# Shaping an antibody against the helix and strand of an RCK domain

This site asks a binder to handle different kinds of chemistry side by side. A helix presents mostly small or nonpolar side chains, while the neighboring strand offers backbone hydrogen-bonding groups and positively charged arginines. The target is an RCK N-terminal domain-containing protein from Actinomycetes, and the binder is an antibody Fv. Every structure and binding effect described here comes from computation, not experiment.

Target sequence: MSGLTVVVGYGNAALDVLRHLPLCDDVVVLDQDPIALTGAIANGARVVRGDGRDLCELRHAGVQFAGKVVVAVPDDQDGMQITLAARSLNRSAVVVAAVREPANQDLFARLGADEVFVHRCAKEQLP

Starting heavy chain (HC) and light chain (LC) variable domains: VH: EVQLVESGGGLVQPGGSLRLSCAASGFTFSDSDMHWVRQAPGKGLEWVASILIALGIISYADSVKGRFTISADTSKNTAYLQMNSLRAEDTAVYYCARVQEYEDRDGFLTLAILYWGQGTLVTVSS VL: DIQMTQSPSSLSASVGDRVTITCRASQSVYDYLAWYQQKPGKAPKLLIYSATKLQSGVPSRFSGSRSGTDFTLTISSLQPEDFATYYCQQMKGKPTFGQGTKVEIK

The predicted pose of the binder on its target:
Amino acid sequence: MSGLTVVVGYGNAALDVLRHLPLCDDVVVLDQDPIALTGAIANGARVVRGDGRDLCELRHAGVQFAGKVVVAVPDDQDGMQITLAARSLNRSAVVVAAVREPANQDLFARLGADEVFVHRCAKEQLP
Amino acid sequence: EVQLVESGGGLVQPGGSLRLSCAASGFTFSDSDMHWVRQAPGKGLEWVASILIALGIISYADSVKGRFTISADTSKNTAYLQMNSLRAEDTAVYYCARVQEYEDRDGFLTLAILYWGQGTLVTVSS
Amino acid sequence: DIQMTQSPSSLSASVGDRVTITCRASQSVYDYLAWYQQKPGKAPKLLIYSATKLQSGVPSRFSGSRSGTDFTLTISSLQPEDFATYYCQQMKGKPTFGQGTKVEIK
């Protein structure tokens, strides 16, 4: 059982997911925005700048070793692509997806998300 | 040529208030992670507060939480530290600081404070 | 909060000496550690970032190393301008500083 959580897309949705269960282990945040990554460091995460749609970037963040992967990007099309990519790299991780449009919930599940929740707050960046 | 210039320090009675300013130039202020760090006479450095301006993420040291407020005004490129309910132990030189991001070849990011102001002295004494 | 235990508090050394300063973190901070130099009446100056990386413009006699939660700043051959106080700082979560090490001329 890996003690690694990889978060793809950092913002309010990611924080809502992370708040629910203990992060006594390592967290790696993957995001393209260095400002979001600075915020993640302030919350104690290790951070990698990269595009979560890219399998190489997901491997770099350690998705293949993760016990949990949180997909929390603001664009559901990107989120679905990332969910599929994360599942292709790791068959056993718990994949949690923050979904913006409720109609996409079933598609995220079919693409490999184990847990799906709707997050309608549009901004990844606080407040 | 990055510049950070603190002002607003001075002598104040216990229980009083003071507002420090940090005028910034030479970088994109609205994207910055700005910190206040203080140093009591003859003592070490102590982190006080930070604001990641673009995201509005604010943090405080436990010793000042509830008494100090950090803020930023992007129209003036200025960060502020409002200090209320001042105590003798708040006596220090207060530095304004800007964090620099460092990225390695694998995309891993780290932070360090690269830019410091000259400091402004706050003395809390009856 | 993460505590940084810095040692020694002070040391006396001669020009040319090898000087070693140590910081220990109370929990893992990864490589989120920086070293600063401070001279009296001046703001701190960044020496080392990412635990081991030399900041631009800093002489190569300065180096940083890491073993787990133990971090070391080394000055390979002390110069007259190196008499100062040195601080480590971790940047994981709320930043915290070590208490400082004053390096004095013998």
């Amino acid at each position: 059982m890996s003690g690694l959580t990889v978060v793809v897309g950092y913002g309010n949705a990611a924080l809502d997911v992370l708040r629910h269960l203990p992060l006594c282990d390592d967290v790696v945040v993957l995001d393209q925005d260095p400002i979001a990554l600075t915020g993640a460091i302030a919350n104690g995460a290790r951070v990698v700048r990269g595009d979560g749609r890219d399998l190489c970037e997901l491997r770099h963040a350690g998705v293949q070793f993760a016990g949990k992967v949180v997909v929390a990007v603001p664009d559901d099309q990107d989120g679905m692509q990332i969910t599929l990519a994360a599942r292709s790299l790791n068959r056993s991780a718990v994949v949690v997806a923050a979904v913006r449009e409720p109609a996409n919930q079933d598609l995220f599940a079919r693409l490999g998300a184990d847990e799906v929740f709707v997050h309608r707050c549009a901004k990844e960046q606080l407040p | 040529e990055v510049q950070l210039v603190e002002s607003g320090g001075g002598l104040v009675q216990p229980g009083g208030s003071l507002r420090l300013s940090c005028a910034a130039s030479g970088f994109t202020f609205s994207d910055s992670d700005m910190h206040w760090v203080r140093q009591a006479p003859g003592k070490g450095l102590e982190w006080v507060a930070s604001i990641l301006i673009a995201l509005g993420i604010i943090s405080y040291a436990d010793s000042v939480k509830g008494r100090f407020t950090i803020s930023a005004d992007t129209s003036k490129n200025t960060a502020y530290l409002q200090m209320n309910s001042l105590r003798a132990e708040d006596t220090a030189v207060y530095y304004c600081a800007r964090v620099q991001e460092y990225e390695d070849r694998d995309g891993f990011l780290t932070l360090a404070i690269l830019y410091w102001g000259q400091g402004t002295l706050v003395t809390v004494s009856s | 909060d993460i505590q940084m235990t810095q040692s020694p508090s002070s040391l006396s050394a001669s020009v040319g000496d090898r000087v070693t300063i140590t910081c220990r973190a109370s929990q893992s901070v990864y490589d989120y550690l920086a070293w600063y130099q401070q001279k009296p009446g001046k703001a701190p100056k960044l020496l080392i970032y990412s635990a081991t990386k030399l900041q631009s413009g800093v002489p190569s006699r300065f180096s940083g190393s890491r073993s787990g939660t133990d971090f070391t700043l080394t000055i390979s051959s002390l110069q007259p301008e190196d008499f100062a106080t040195y601080y480590c700082q971790q940047m994981k979560g709320k930043p915290t500083f070590g208490q400082g090490t004053k390096v004095e001329i013998k």

Numbering runs sequentially along each chain and follows no antibody scheme. Binder residues are labeled HC or LC. Each round edits the incumbent, the best design so far, and is compared with it.

## 1. HC Asp106Arg and HC Ile113Phe

In CDR-H3, HC Asp106 lies against target His60 and makes a backbone hydrogen bond to it, while HC Ile113 has no steady target contact. The calculation strongly disfavors the pair, and the starting design stays.

No reliable binding mode emerges. A positive charge may sit poorly near the target's arginines, or the added ring may disturb the loop, but the effects cannot be separated.

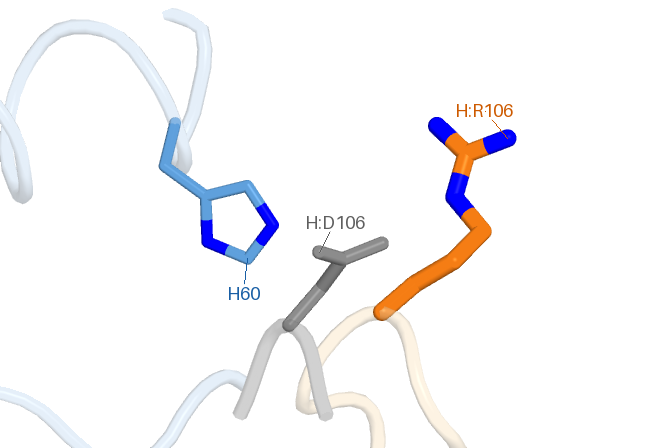
HC Asp106Arg beside target His60, with the old side chain gray, the new one orange and target residues blue. These views use one predicted model apiece and draw its polar contacts as dashes; some don't hold up in repeat predictions, and the text doesn't count them.

## 2. HC Leu52Tyr and HC Gly56Asn

Both edits fall in CDR-H2, where HC Leu52 rests on target Ile35 and Thr38 in the helix and HC Gly56 makes no lasting contact. The variant is predicted to bind much more weakly and is dropped.

Its position on the target is uncertain. Tyrosine could crowd the helix, or the loop could need glycine's backbone freedom.

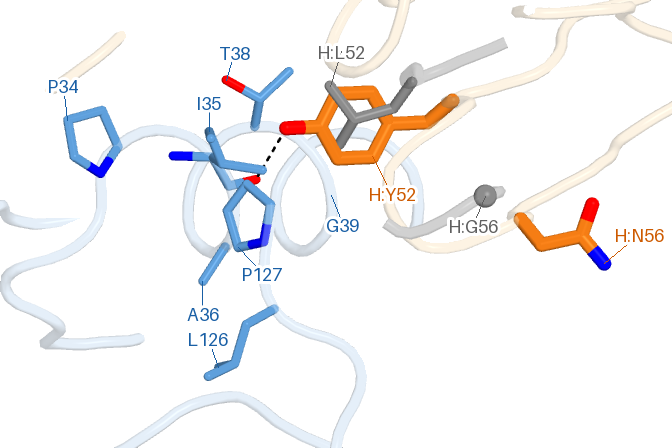
HC Leu52Tyr and HC Gly56Asn with target Pro34, Ile35, Thr38 and Gly39.

## 3. HC Glu101Gln

HC Glu101, in CDR-H3, only grazes target Pro34 and Thr38. With glutamine the modelled interaction gets stronger, and this design becomes the incumbent.

HC Gln101 packs against target Pro34 and hydrogen-bonds to its backbone and to Thr38. The likely reason is that an amide can donate a hydrogen to a backbone carbonyl, which a charged carboxylate cannot. It also costs less to pull away from water.

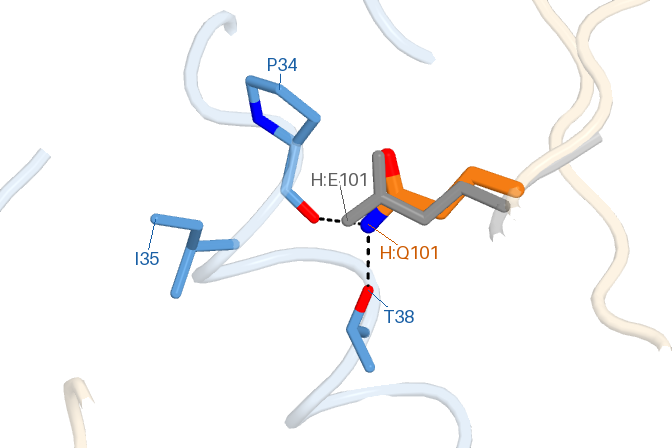
HC Glu101Gln with target Pro34, Ile35 and Thr38.

## 4. LC Lys92Tyr and LC Gly93Ile

In CDR-L3, LC Lys92 touches target Gly44, and LC Gly93 forms a backbone-to-backbone hydrogen bond with target Ile41. Predicted binding falls sharply, so neither edit is kept.

The model finds no dependable placement. Main chains approach closely here, which may leave little room for a branched side chain, though the tyrosine could also be responsible.

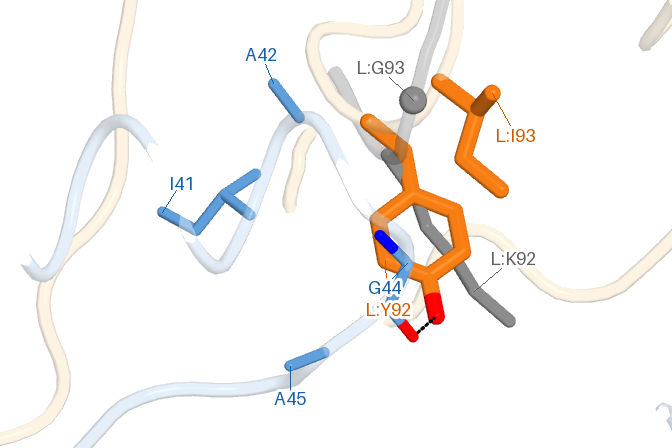
LC Lys92Tyr and LC Gly93Ile with target Ile41, Ala42, Gly44 and Ala45.

## 5. HC Leu52Ile and HC Leu109Gln

HC Leu52 covers target Ile35 and Thr38. HC Leu109, in CDR-H3, contacts target Pro34, Leu37 and Val47 and pairs its backbone with Val47. This combination is heavily disfavored by the calculation, and the incumbent stands.

HC Ile52 keeps only Thr38. HC Gln109 retains the backbone bond but leaves Pro34 and Leu37 for target Arg49. That arginine loses its salt bridge with HC Glu103 and its backbone bond with HC Gly107. HC Asp104 gains a salt bridge to target Arg46 and HC Phe108 reaches target Val28, but these apparently cannot offset the lost packing and shifted loop.

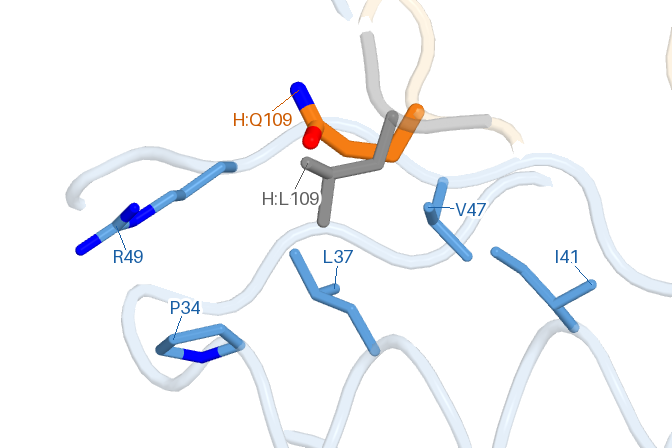
HC Leu109Gln with target Pro34, Leu37, Val47 and Arg49.

## 6. LC Tyr30Asp

LC Tyr30, in CDR-L1, lies against target Arg46. The aspartate variant is predicted to bind more weakly and is set aside.

LC Asp30 still touches Arg46 but forms no salt bridge. LC Lys92 picks up target Ala45, while hydrogen bonds vanish between LC Tyr32 and Ala45, HC Gln101 and target Pro34, and HC Leu109 and target Val47. The ring probably helps seat the whole Fv.

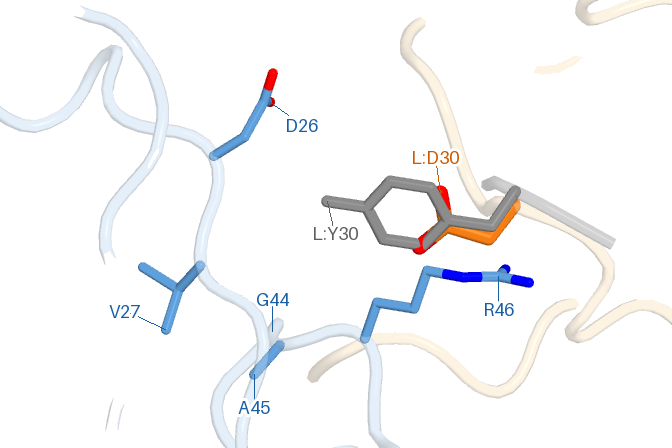
LC Tyr30Asp with target Asp26, Ala45 and Arg46.

## 7. HC Phe108Gln

The ring of HC Phe108, in CDR-H3, sits on target Arg46 and Val48 in the strand. After this edit the modelled interaction gets far weaker, leaving the incumbent unchanged.

The variant has no trustworthy docked arrangement. A flexible amide presumably cannot replace a broad, flat surface against the valine and arginine.

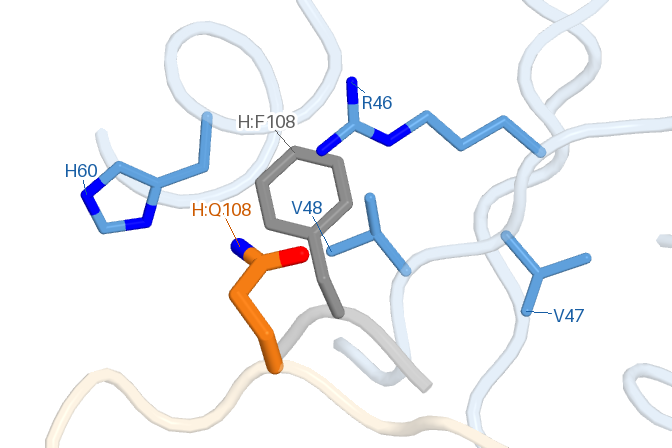
HC Phe108Gln, overlaid on the incumbent's pose, with target Arg46, Val48 and His60.

## 8. LC Tyr30Ser

Serine now replaces the LC Tyr30 ring that contacts target Arg46. The calculation disfavors it by a wide margin, and tyrosine stays.

LC Ser30 still reaches Arg46, but HC Phe108 no longer does, and LC Tyr32 again loses its bond to the backbone of target Ala45. Both short replacements thus seem to loosen their neighbors. Aspartate's charge might soften its loss, though the contacts do not explain the difference.

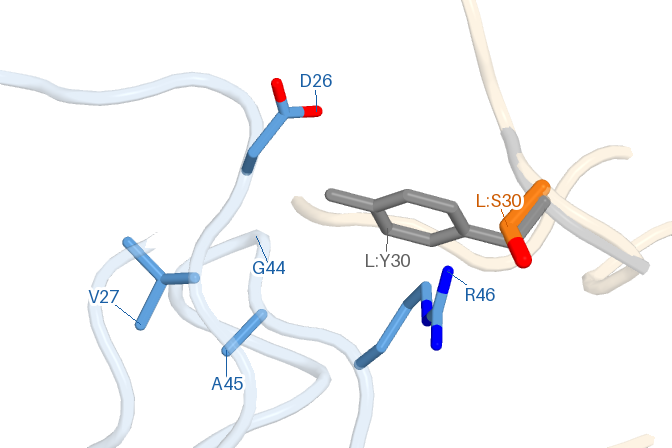
LC Tyr30Ser with target Asp26, Ala45 and Arg46.

## 9. HC Phe108Leu

This edit puts an aliphatic side chain where HC Phe108 covers target Arg46 and Val48. Weaker binding is predicted, so it is not adopted.

HC Leu108 merely brushes target Arg46 and Val47, and the bond from LC Tyr32 to target Ala45 disappears. Leucine costs less than glutamine, suggesting that hydrophobicity helps but that a ring fits this surface better.

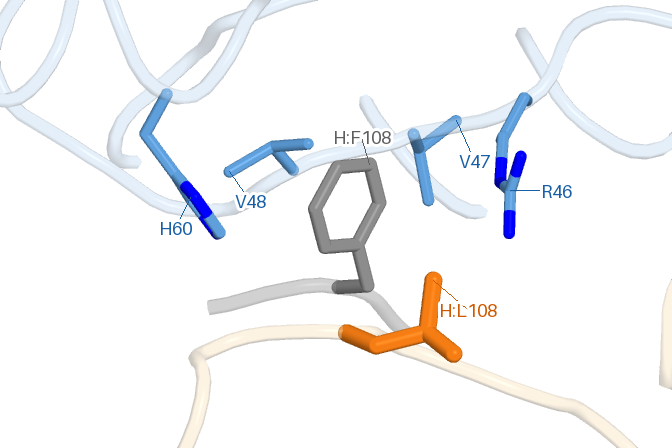
HC Phe108Leu with target Arg46, Val47 and Val48.

## 10. HC Leu109Ala and HC Leu111Thr

HC Leu109 bridges target Pro34, Leu37 and Val47, while HC Leu111 lies on target Thr38 and Ile41. The modelled interaction becomes much weaker, and both leucines remain.

HC Ala109 hardly reaches target Ile41 and Val47 and lacks the backbone bond. HC Thr111 just skims Ile41. The shorter side chains probably leave the nonpolar surface between helix and strand underfilled, although each edit's share is unknown.

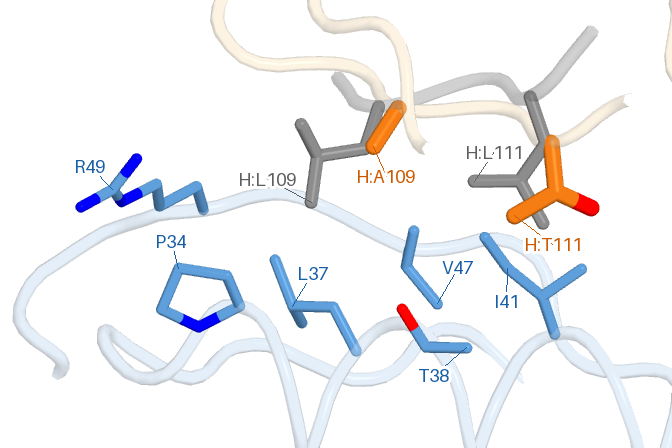
HC Leu109Ala and HC Leu111Thr with target Leu37, Thr38, Ile41 and Val47.

## 11. HC Ile57Tyr

HC Ile57, in CDR-H2, has only a glancing contact with target Gly39. Predicted binding is about the same with tyrosine, and the incumbent is retained.

HC Tyr57 touches target Asn43 just as lightly, and HC Leu52 slips off target Ile35. This position seems too peripheral for extra bulk to matter much.

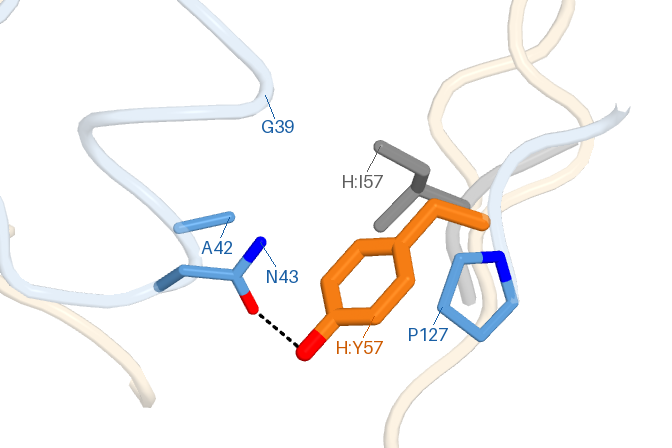
HC Ile57Tyr with target Gly39, Ala42 and Asn43.

## 12. HC Leu55Arg and HC Gly107Asn

HC Leu55, in CDR-H2, leans on target Ile35, and HC Gly107, in CDR-H3, pairs its backbone with target Arg49. The variant is predicted to bind more tightly, and both edits enter the incumbent.

HC Arg55 trades Ile35 for target Ala36 and a salt bridge with target Asp33, just before the helix. HC Asn107 keeps the backbone bond and adds packing against Arg49, although HC Leu109 loses its packing on target Val47. Either the charge pair or the added surface could account for the gain.

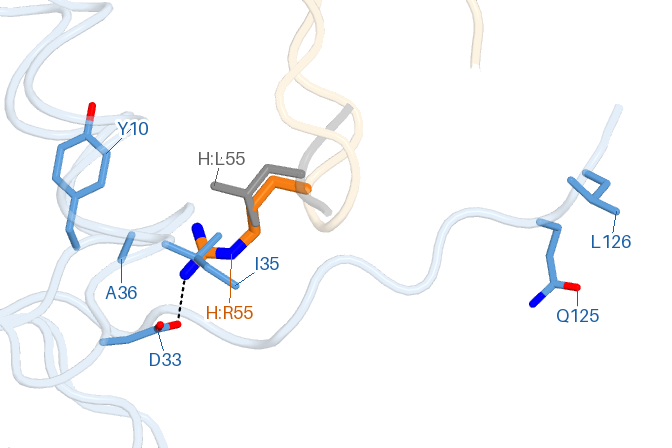
HC Leu55Arg with target Tyr10, Asp33, Ile35 and Ala36.

## 13. LC Gly93Ser

A small side chain is added at LC Gly93, whose backbone bonds to target Ile41. The calculation strongly disfavors the edit, and glycine is kept.

No credible complex is found. Because this edit stands alone, it points to glycine itself: there may be no room for a side chain, or the loop may need backbone angles that other residues resist.

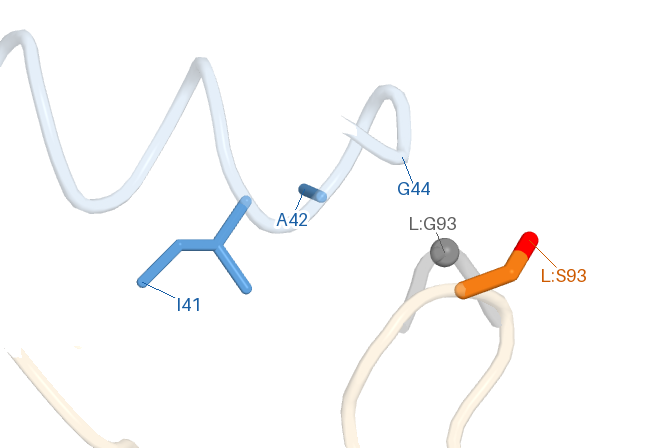
LC Gly93Ser, overlaid on the incumbent's pose, with target Ile41, Ala42 and Gly44.

## 14. HC Asp33Phe and HC Phe108Tyr

HC Asp33, in CDR-H1, touches target Thr38, while HC Phe108 now contacts target Arg46, Val48 and His60. Together the edits are favored by the calculation and are carried forward.

HC Phe33 spans target Thr38 and Ala42, plausibly suiting this uncharged helix face better than a carboxylate. HC Tyr108 preserves the ring's contacts and adds a hydrogen bond to the backbone of His60. Neither edit can be credited alone.

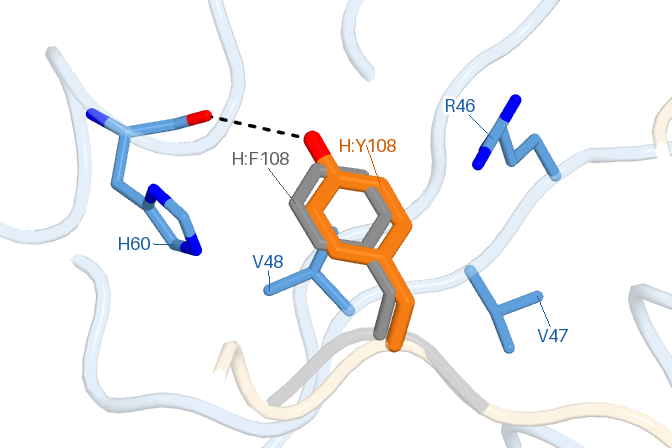
HC Phe108Tyr with target Arg46, Val48 and His60.

## 15. HC Phe33Val and LC Gly93Asp

HC Phe33 rests on target Thr38 and Ala42, and LC Gly93 holds its backbone bond to target Ile41. The pair is predicted to bind far more weakly and is discarded.

The binding mode is again unresolved. Given the serine result, losing glycine could be enough to explain this, so little is learned about valine.

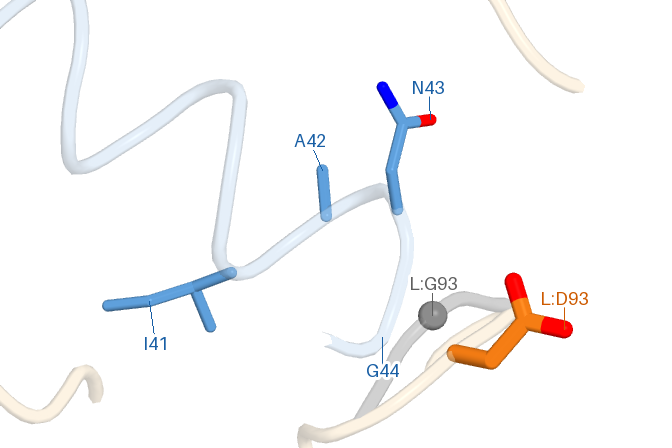
LC Gly93Asp with target Ile41, Ala42, Asn43 and Gly44.

## The resulting design

The best design is the round 14 incumbent, carrying HC Asp33Phe, Leu55Arg, Glu101Gln, Gly107Asn and Phe108Tyr with an unchanged LC. The calculation greatly favors it over the start and models its interface with confidence. In that model HC Arg55 also hydrogen-bonds to the backbone of target Tyr10, and LC Tyr30 to target Asp26.

Final sequences: VH: EVQLVESGGGLVQPGGSLRLSCAASGFTFSDSFMHWVRQAPGKGLEWVASILIARGIISYADSVKGRFTISADTSKNTAYLQMNSLRAEDTAVYYCARVQQYEDRDNYLTLAILYWGQGTLVTVSS VL: DIQMTQSPSSLSASVGDRVTITCRASQSVYDYLAWYQQKPGKAPKLLIYSATKLQSGVPSRFSGSRSGTDFTLTISSLQPEDFATYYCQQMKGKPTFGQGTKVEIK

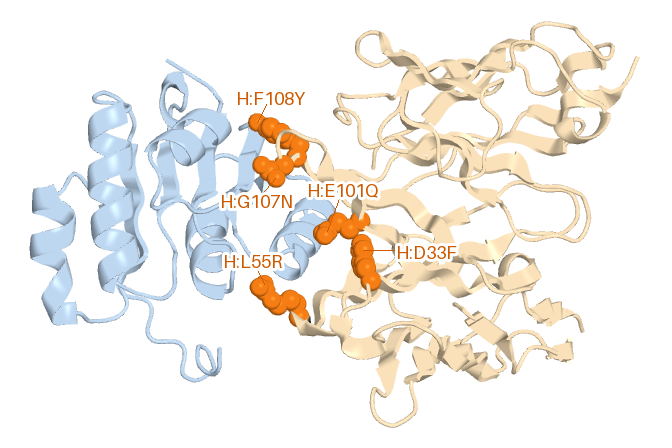
The whole final complex, with the target pale blue, the binder pale orange and side chains that differ from the start as orange spheres.

## What the target wants

Along the target's helix, the predictions favor nonpolar cover from HC Phe33, Leu52, Leu109 and Leu111, with a neutral amide at HC 101 to bond with target Pro34 and Thr38. Along the strand, they favor aromatic rings at HC 108 and LC 30 beside target Arg46. The preferred models also keep backbone pairing from HC 107 and 109 to target Arg49 and Val47, and bonds from LC Tyr32 to the target backbone.

Charge appears useful where it has a partner, as with HC Arg55 at target Asp33 and HC Glu103 at target Arg49. The evidence for HC 33, 52, 55, 107, 109 and 111 comes only from paired edits, and HC 103 is never varied.

The predictions argue against replacing LC Gly93, removing either ring beside target Arg46, or shrinking the CDR-H3 leucines together.